Varying a nanobody against a Frankiaceae TetR protein

The target is the regulatory protein TetR from Frankiaceae, a member of a well-known family of bacterial transcription regulators. The site is a mostly helical surface that mixes hydrophobic and charged side chains, with a loop alongside.

Target sequence: MAMTTLDAATHRAGAGREKVVAAALDLFAERGVSATSLQMIADRLGVTKAAVYYHFKAKRDIVLAVVRPALAELGSVVEDAERERSQAVRTEQLLVGLVDLLIRNRRLYAILEGDLAVAQILATDPLLAPLGERLVDALVGPDPDPGQIVAANLFLAGLKSVGAGGAADIPDAELRGYILDCAHRLLRRRRQPTGRSGPS

The binder is a nanobody (VHH), and it starts from this sequence: EVQLVESGGGLVQPGGSLRLSCAASGFTISDFRMSWVRQAPGKGLEWIGRINRKGYTKYNPSLQSLVTISRDNSKNTLYLQMNSLRAEDTATYYCARSFGLFAGGMAFWGQGTTVTVSS

The predicted pose of the binder on its target:
């Protein structure tokens, strides 16, 4: 044999996990995350439900495995922005990084965006949920005024909507330019008159 | 499972002080912006203040001289210190984890603890 028994077993176990993730993603694209069960994944693969449970204890673990590469990229984008001393540079670097990440992952966003189960999984994950807070802090600063908070939320919601296929016919390079232009308009803070600031 | 449990409410005399606690589980409170909000009987929600990830606080200007928000990261617990209490401070007090990117606009709220200021 070209491979040892240990190498074959290790290779086959990894291939099994990746096959579960691939089948799950196909079913998510066909039916949505909420309507997909571990039994349906097992049926698609021609295996028992127990074989799926060997790799993943719950549907949430499969969803996390599907999104993990994109979320690792997001973590790097946030970390790089956080190293910059200037808020303006952090904001710009984060905007560019977020838009590029969206474009690299357009299909994944189209499959998962708008699913409440996915949103709840991400919001409650102890490793991923804090990343969202760090992202917002990097985008608008640690002490944003209410207008900055609203602008950040509008941008992030709009970015998700565009990623979900709202702009499917636009080539990536043009889409990138349009998104960045909109983001700069939304997140640019005009100089405020002296003596007035709202409570936060 | 993300949970927030407020405690420390009860009956207090006017002019008194009270410290409320909010025990968090399922997440680390220092990773999130945390808020206190109250609702007097028959009234809407009133924002009290918040503490951000770096520990900096901001308060409702009408309350800022009367309240202090703090946290104990070793106990994963948020606190609200209230002083010089008056009858109008009678309310149910909630702690909240503010909404973030992944929450889709959702905030996580505790069940609340009731403070009654009465002679």
């Amino acid at each position: 044999m070209a491979m040892t028994t240990l190498d074959a077993a290790t290779h086959r176990a990894g291939a099994g996990r990746e096959k579960v993730v691939a089948a799950a993603l196909d079913l998510f694209a066909e039916r949505g995350v909420s309507a997909t069960s571990l039994q349906m994944i097992a049926d698609r693969l021609g295996v028992t439900k127990a074989a799926v449970y060997y790799h993943f204890k719950a549907k949430r673990d499969i969803v996390l495995a599907v999104v993990r590469p994109a979320l690792a990229e997001l973590g790097s984008v946030v970390e790089d922005a956080e190293r910059e001393r200037s808020q303006a540079v952090r904001t710009e670097q984060l905007l560019v990084g977020l838009v590029d990440l969206l474009i690299r992952n357009r299909r994944l966003y189209a499959i998962l965006e708008g699913d409440l189960a996915v949103a709840q999984i991400l919001a409650t994950d102890p490793l991923l949920a804090p990343l969202g807070e760090r992202l917002v802090d990097a985008l608008v600063g640690p002490d944003p005024d209410p207008g900055q908070i609203v602008a950040a939320n509008l941008f992030l919601a709009g970015l998700k909507s565009v990623g979900a296929g709202g702009a499917a016919d636009i080539p990536d390079a043009e889409l990138r330019g349009y998104i960045l232009d909109c983001a700069h308009r939304l997140l640019r803070r005009r100089r405020q008159p002296t003596g007035r600031s709202g409570p936060s | 499972e993300v949970q927030l449990v407020e405690s420390g409410g009860g009956l207090v005399q006017p002019g008194g002080s009270l410290r409320l606690s909010c025990a968090a589980s399922g997440f680390t409170i220092s990773d999130f912006r945390m808020s206190w909000v109250r609702q007097a009987p028959g009234k809407g929600l009133e924002w009290i203040g918040r503490i951000n990830r770096k520990g900096y606080t901001k308060y409702n200007p009408s309350l800022q001289s009367l309240v202090t928000i703090s946290r104990d990261n070793s106990k994963n617990t948020l606190y609200l210190q209230m002083n010089s209490l008056r009858a109008e401070d009678t309310a149910t007090y909630y702690c909240a984890r503010s909404f973030g990117l992944f929450a889709g606009g959702m905030a996580f709220w505790g069940q609340g603890t009731t403070v009654t200021v009465s002679s």

Residues are numbered sequentially along each chain, with no antibody scheme. The site includes the target's helical residues L74, L122 to T124, L128 to D137, I149, N153 and L156, plus its loop residues P142 and D143.

All structures and outcomes here are computed rather than measured, with each swap's effect inferred from a prediction of the interface. Each mutant is made from the baseline, meaning the best design so far, and compared with it. Swaps are always in the binder.

1. Q: What happens in CDR3 with F to G at position 99 and L to W at position 101? A: The mutant is a far better predicted binder, and both swaps enter the baseline. Binder F99 only grazes target E133, and glycine makes little contact either. Binder L101 rests against target G132, L135 and L156, while tryptophan keeps the two leucines and extends to target L74, Y109 and K160. Its broad ring plausibly fills this largely hydrophobic patch more fully, and glycine may free the loop, but this mutant cannot separate the two effects.

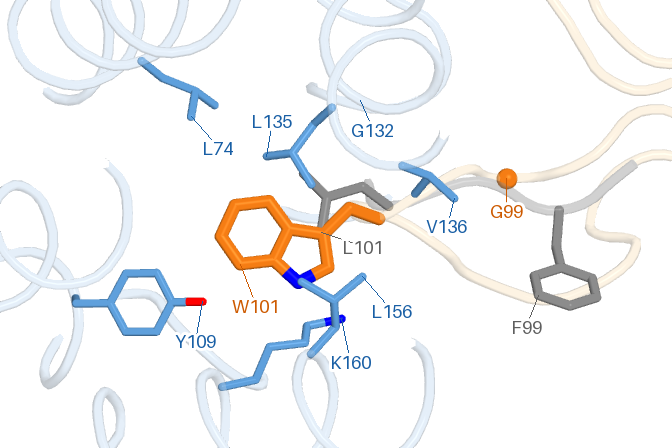
L to W at position 101 and F to G at position 99 near target L74, Y109, L135 and L156, with old side chains gray, new ones orange and target residues blue. Throughout, dashed lines are the polar contacts of just the one model drawn; the discussion ignores those that don't recur across predictions.

2. Q: What about K to S at position 54, in CDR2? A: It is a comparable predicted binder, so the baseline stays. The lysine lies against target P142, which the short serine scarcely reaches. That contact appears to count for little.

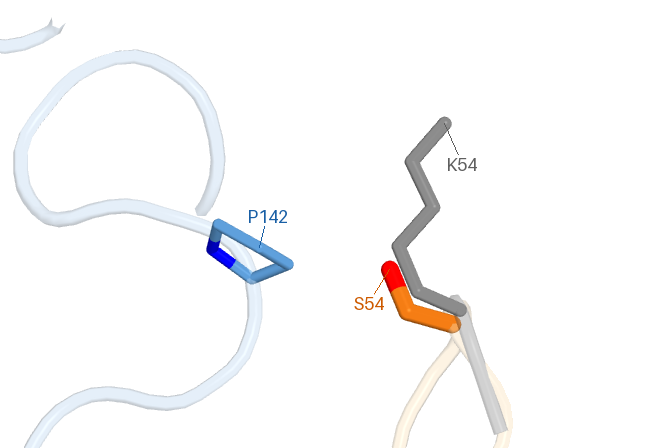
K to S at position 54, beside target P142.

3. Q: How does F to W at position 32, in CDR1, fare together with F to T at position 102, in CDR3? A: The result is a poorer predicted binder, and neither swap is kept. Binder W32 meets target A129, P130 and E133, as the phenylalanine does. Binder F102 sits among target L71, L122, A123, A129 and G132, whereas threonine only brushes target V136 and N153. The pose shifts, and binder W101 loses target L156. Lost hydrophobic contact may contribute, though either swap could be responsible.

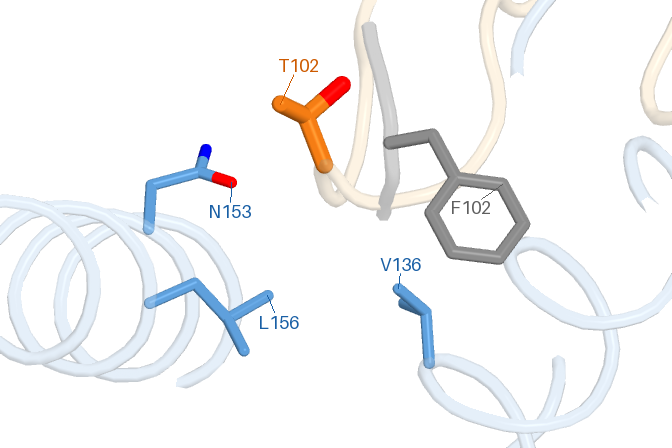
F to T at position 102 near target V136, N153 and L156, with the old binder laid onto the new pose.

4. Q: What does W to R at position 101 do? A: It gives a poorer predicted binder, and tryptophan stays. Arginine leans on target V136, giving up the ring's packing against target L74, Y109, L135, L156 and K160. A flexible, charged side chain is probably ill suited to such a nonpolar patch.

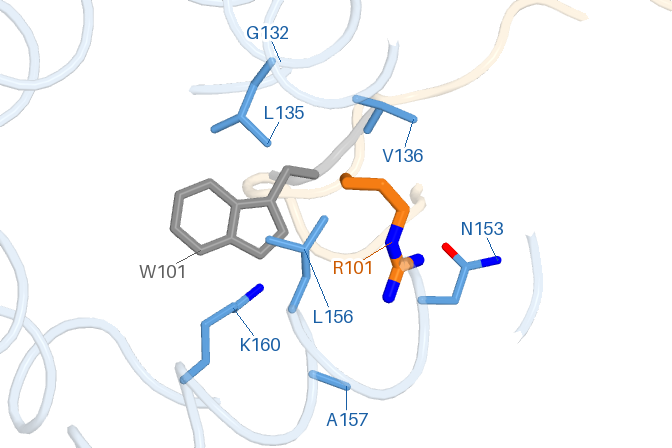
W to R at position 101, with target L135, V136, L156 and K160.

5. Q: How does K to L at position 54 compare? A: Predicted binding is about the same, and the baseline keeps lysine. Leucine rests on target P142 just as lysine does. With charged, small polar and hydrophobic residues all faring alike, this position looks permissive.

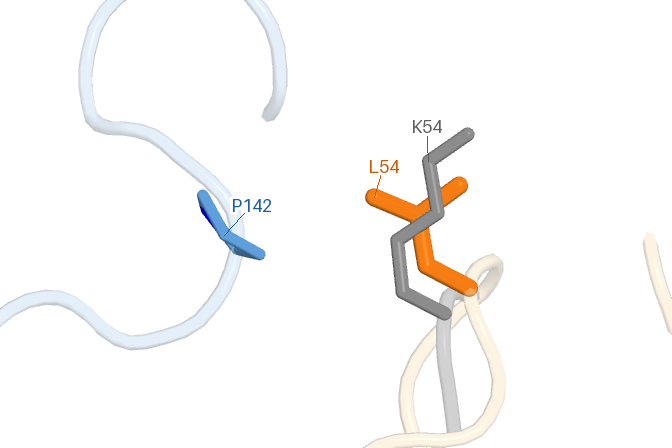
K to L at position 54, next to target P142.

6. Q: What follows from Y to F at position 56, in CDR2? A: This mutant is a similar predicted binder and is not carried forward. Either ring lies against target P142 and D143, suggesting that the tyrosine hydroxyl is dispensable. Binder K58 gains a hydrogen bond to the backbone of target P144, with no evident benefit.

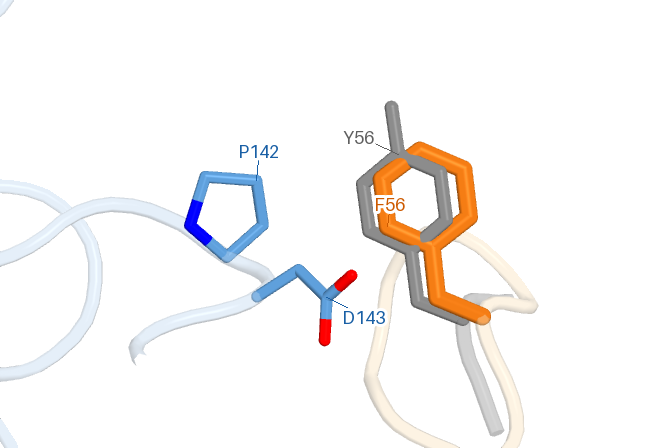
Y to F at position 56, beside target P142 and D143.

7. Q: What if R to N at position 50 accompanies Y to F at position 56? A: Again predicted binding is essentially level, leaving the baseline unchanged. Binder R50 is only in glancing contact with target D143 here, and asparagine finds no consistent partner. Binder F56 now just skims target P142, while the bond from binder K58 to target P144 reappears. These CDR2 contacts with the target's loop seem to bear little load.

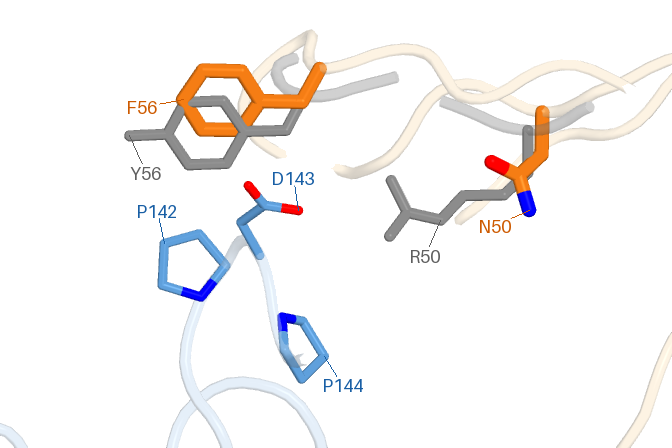
Y to F at position 56 and R to N at position 50, with target P142, D143 and P144.

8. Q: What is the effect of F to W at position 102? A: The mutant is a better predicted binder and becomes the baseline. Tryptophan retains the contacts with target L71, L122, A123, A129 and G132 and adds target L74 and L128. It also donates a hydrogen bond to the L128 backbone, which a phenylalanine side chain cannot do. Next door, binder W101 gains a backbone hydrogen bond with target G132. Wider packing and added polar anchoring may both help.

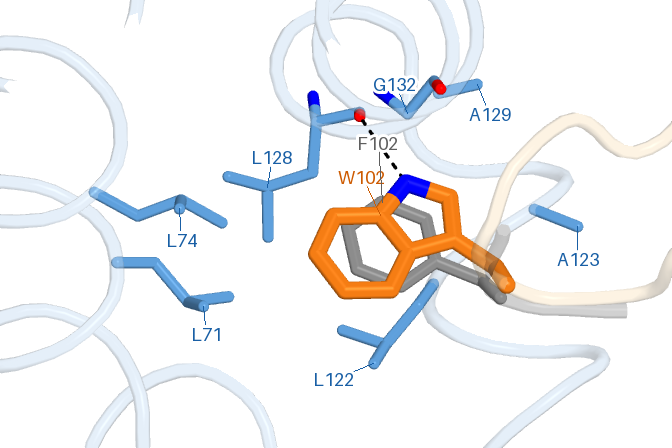
F to W at position 102, among target L71, L74, L122, L128 and A129.

9. Q: And W to N at position 102? A: This is a roughly equal predicted binder, so the baseline keeps tryptophan. Asparagine leaves the ring's hydrophobic patch and lightly touches target V136 and N153. Meanwhile, target E133 gains a salt bridge with binder R33 and a backbone hydrogen bond with binder G100. Binder W101 loses target Y109 and L156 but bonds to the backbone of target L122. The rearrangement may compensate for the missing ring.

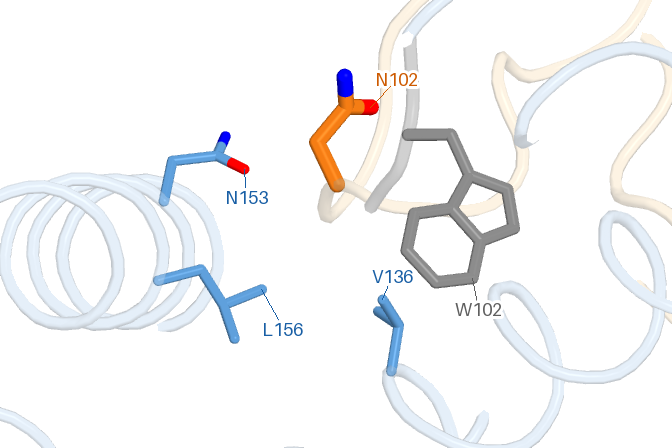
W to N at position 102 near target V136, N153 and L156, with the old binder superimposed on the new pose.

10. Q: What comes of W to L at position 101? A: A poorer predicted binder results, and the swap is dropped. Leucine touches target G132 and keeps the backbone hydrogen bond to target K160, but no longer fits closely against target L74, Y109, L135 or L156. This isolates one of the first mutant's swaps and suggests that the ring's size matters as well as its hydrophobicity.

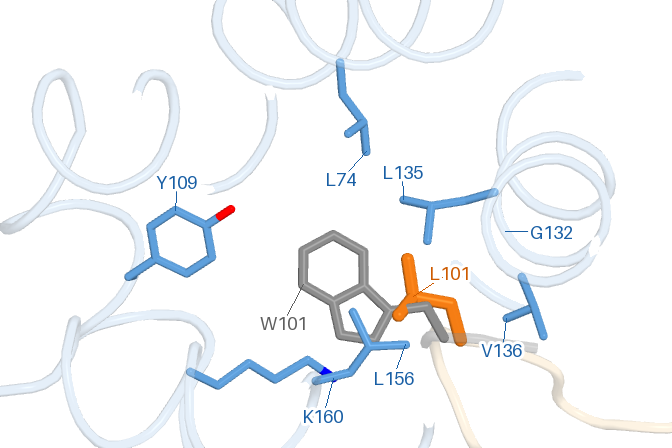
W to L at position 101, with target L74, Y109, G132, L135 and K160.

11. Q: How does W to K at position 102 turn out? A: It is a better predicted binder, and K102 joins the baseline. Lysine gives up the ring's contacts around target L122 and L128 and only grazes target V136 and N153, so its own contacts do not explain the gain. The pose shifts: binder W101 loses target Y109 but settles against target L122 and bonds to its backbone, while binder G100 pairs backbone to backbone with target E133. Binder Y56 and K58 lose their hold on target D143. The reseated CDR3 may help, although asparagine brings similar bonds without a gain.

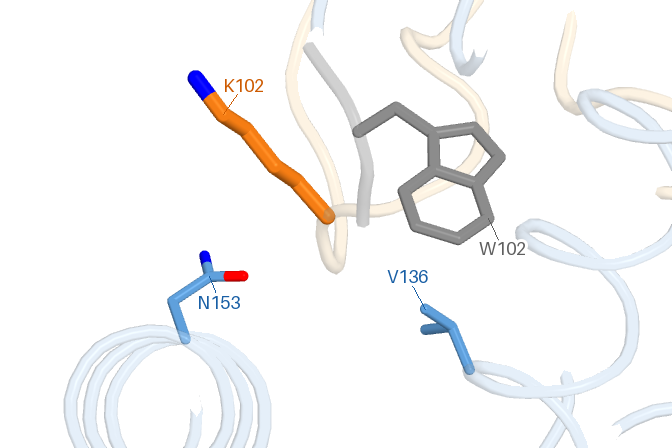
W to K at position 102 near target V136 and N153, with the old binder overlaid on the new pose.

12. Q: What does R to K at position 97, in CDR3, change? A: The mutant is a poorer predicted binder, so arginine remains. Binder R97 hydrogen-bonds to the backbone of target A123, a residue that lysine hardly reaches. Both are positively charged, which points to arginine's length and hydrogen-bonding geometry as the useful features.

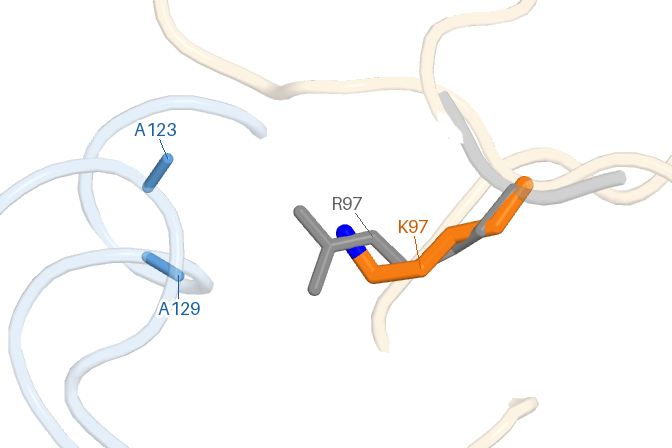
R to K at position 97, with target A123 and A129.

13. Q: What about A to G at position 103, also in CDR3? A: This is a far poorer predicted binder, and alanine is retained. Glycine keeps the backbone hydrogen bond to target N153 but lacks the methyl group that rests on target I149. The backbone pairing of binder G100 with target E133 also disappears. Lost packing and a floppier loop could both be involved.

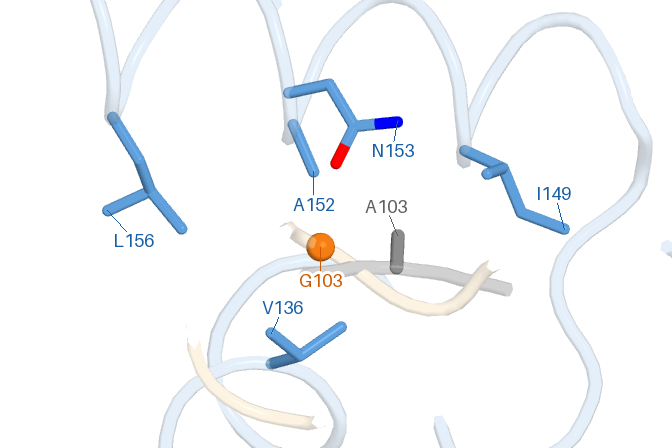
A to G at position 103, near target I149, A152 and N153.

14. Q: How does R to H at position 53, in CDR2, fare? A: Histidine makes for a poorer predicted binder and is not kept. Arginine lies along target E133, R134 and D137 and forms a salt bridge with D137, despite the like charge of R134 nearby. The shorter, mostly neutral histidine still touches both acids but loses the bridge. A new one between binder K54 and target D137 apparently cannot make up for it.

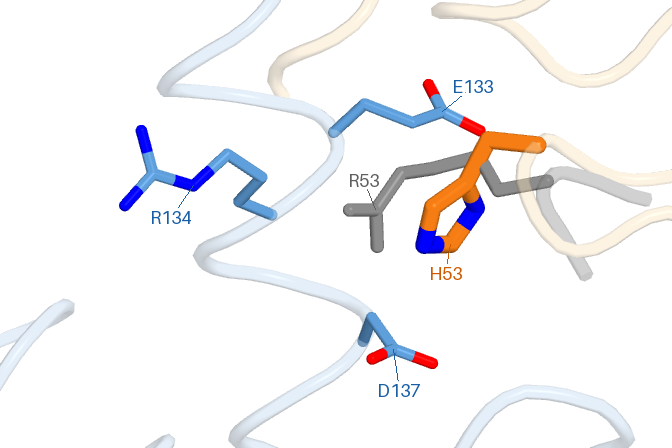
R to H at position 53, facing target E133, R134 and D137.

15. Q: What happens with W to Q at position 101? A: It is a much poorer predicted binder, and the baseline stands. In the current pose, tryptophan nestles among target L74, L122, L128, L131, G132 and L135, with hydrogen bonding to the backbone at L122 and L128. Glutamine makes only faint contact with target G132, V136, L156 and K160. It can donate hydrogen bonds too, but presumably lacks the nonpolar surface to fill this leucine-rich pocket.

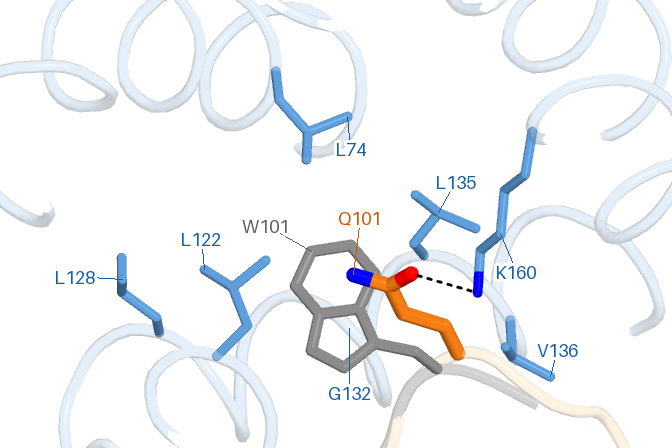
W to Q at position 101, among target L74, L122, L128 and L135.

16. Q: Where does S to F at position 98, in CDR3, lead? A: It yields a far poorer predicted binder, so serine stays. The serine hydrogen-bonds to target E133, which phenylalanine merely brushes. The pose moves, binder G100 loses its backbone pairing with that glutamate, and binder W101 leaves target L122 for V136 and L156. The bulky ring probably unseats the loop as well as removing a polar contact.

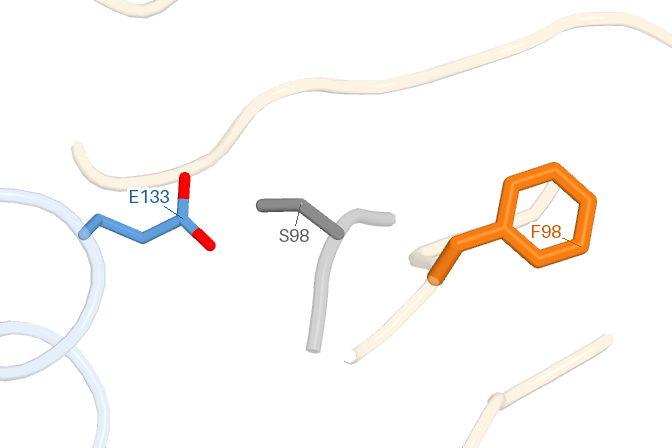
S to F at position 98, beside target E133.

17. Q: What is the result of F to S at position 108, at the end of CDR3? A: The mutant is a far poorer predicted binder and is set aside. Phenylalanine covers target A123 and T124, while serine makes no lasting contact. Binder V2 also loses target T124, and binder N52 and R97 lose their hydrogen bonds to target P142 and A123, respectively. The ring may therefore steady more of the interface than it touches.

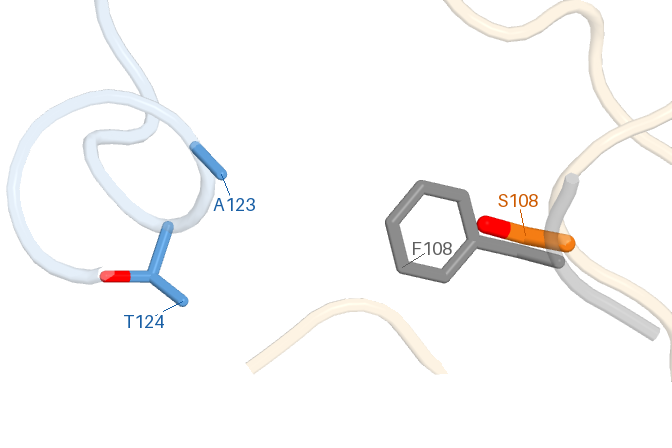
F to S at position 108, with target A123 and T124.

18. Q: What does G to L at position 100 do? A: Leucine gives a much poorer predicted binder, and glycine is kept. Binder G100 uses its backbone to hydrogen-bond with target E133, whereas leucine meets target I149 and bonds through its backbone to target N153. The pose changes, and binder W101 loses target L74 and L122. The loop's close approach to the helix likely depends on glycine's small size or flexibility.

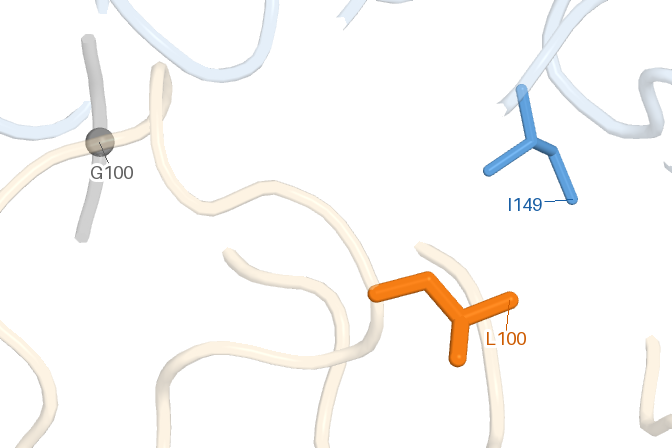
G to L at position 100 near target I149, with the old binder laid onto the new pose.

The best design overall is mutant 11, a far better predicted binder than the start, with a confidently modelled interface. Relative to the start, it carries F to G at position 99, L to W at position 101 and F to K at position 102.

Its sequence is: EVQLVESGGGLVQPGGSLRLSCAASGFTISDFRMSWVRQAPGKGLEWIGRINRKGYTKYNPSLQSLVTISRDNSKNTLYLQMNSLRAEDTATYYCARSGGWKAGGMAFWGQGTTVTVSS

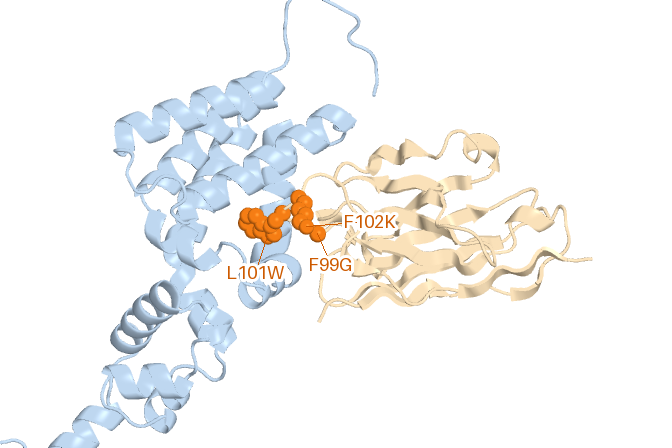
The whole final complex, with the target pale blue, the binder pale orange and the side chains that differ from the start as orange spheres.

So what does this target want from a binder? The predictions favor an interface carried mainly by CDR3, with tryptophan at position 101 in the pocket lined by target L74, L122, L128, L131 and L135. Around it they favor small residues: binder S98 and G100 to hydrogen-bond with target E133, and binder A103 to rest on target I149. Glycine at position 99 fits that pattern, though it is never tested alone. They also favor the ring of binder F108 over target A123 and T124, and arginines at binder positions 97 and 53, reaching the backbone of target A123 and the charge of target D137.

Binder positions 50, 54 and 56 tolerate the swaps tried. Position 102 does best with lysine, possibly through its effect on how the loop sits. For predicted binding, the things to avoid are leucine, glutamine or arginine at position 101, bulk at 98 or 100, removal of the methyl at 103 or the ring at 108, and shorter substitutes for the arginines at 53 and 97.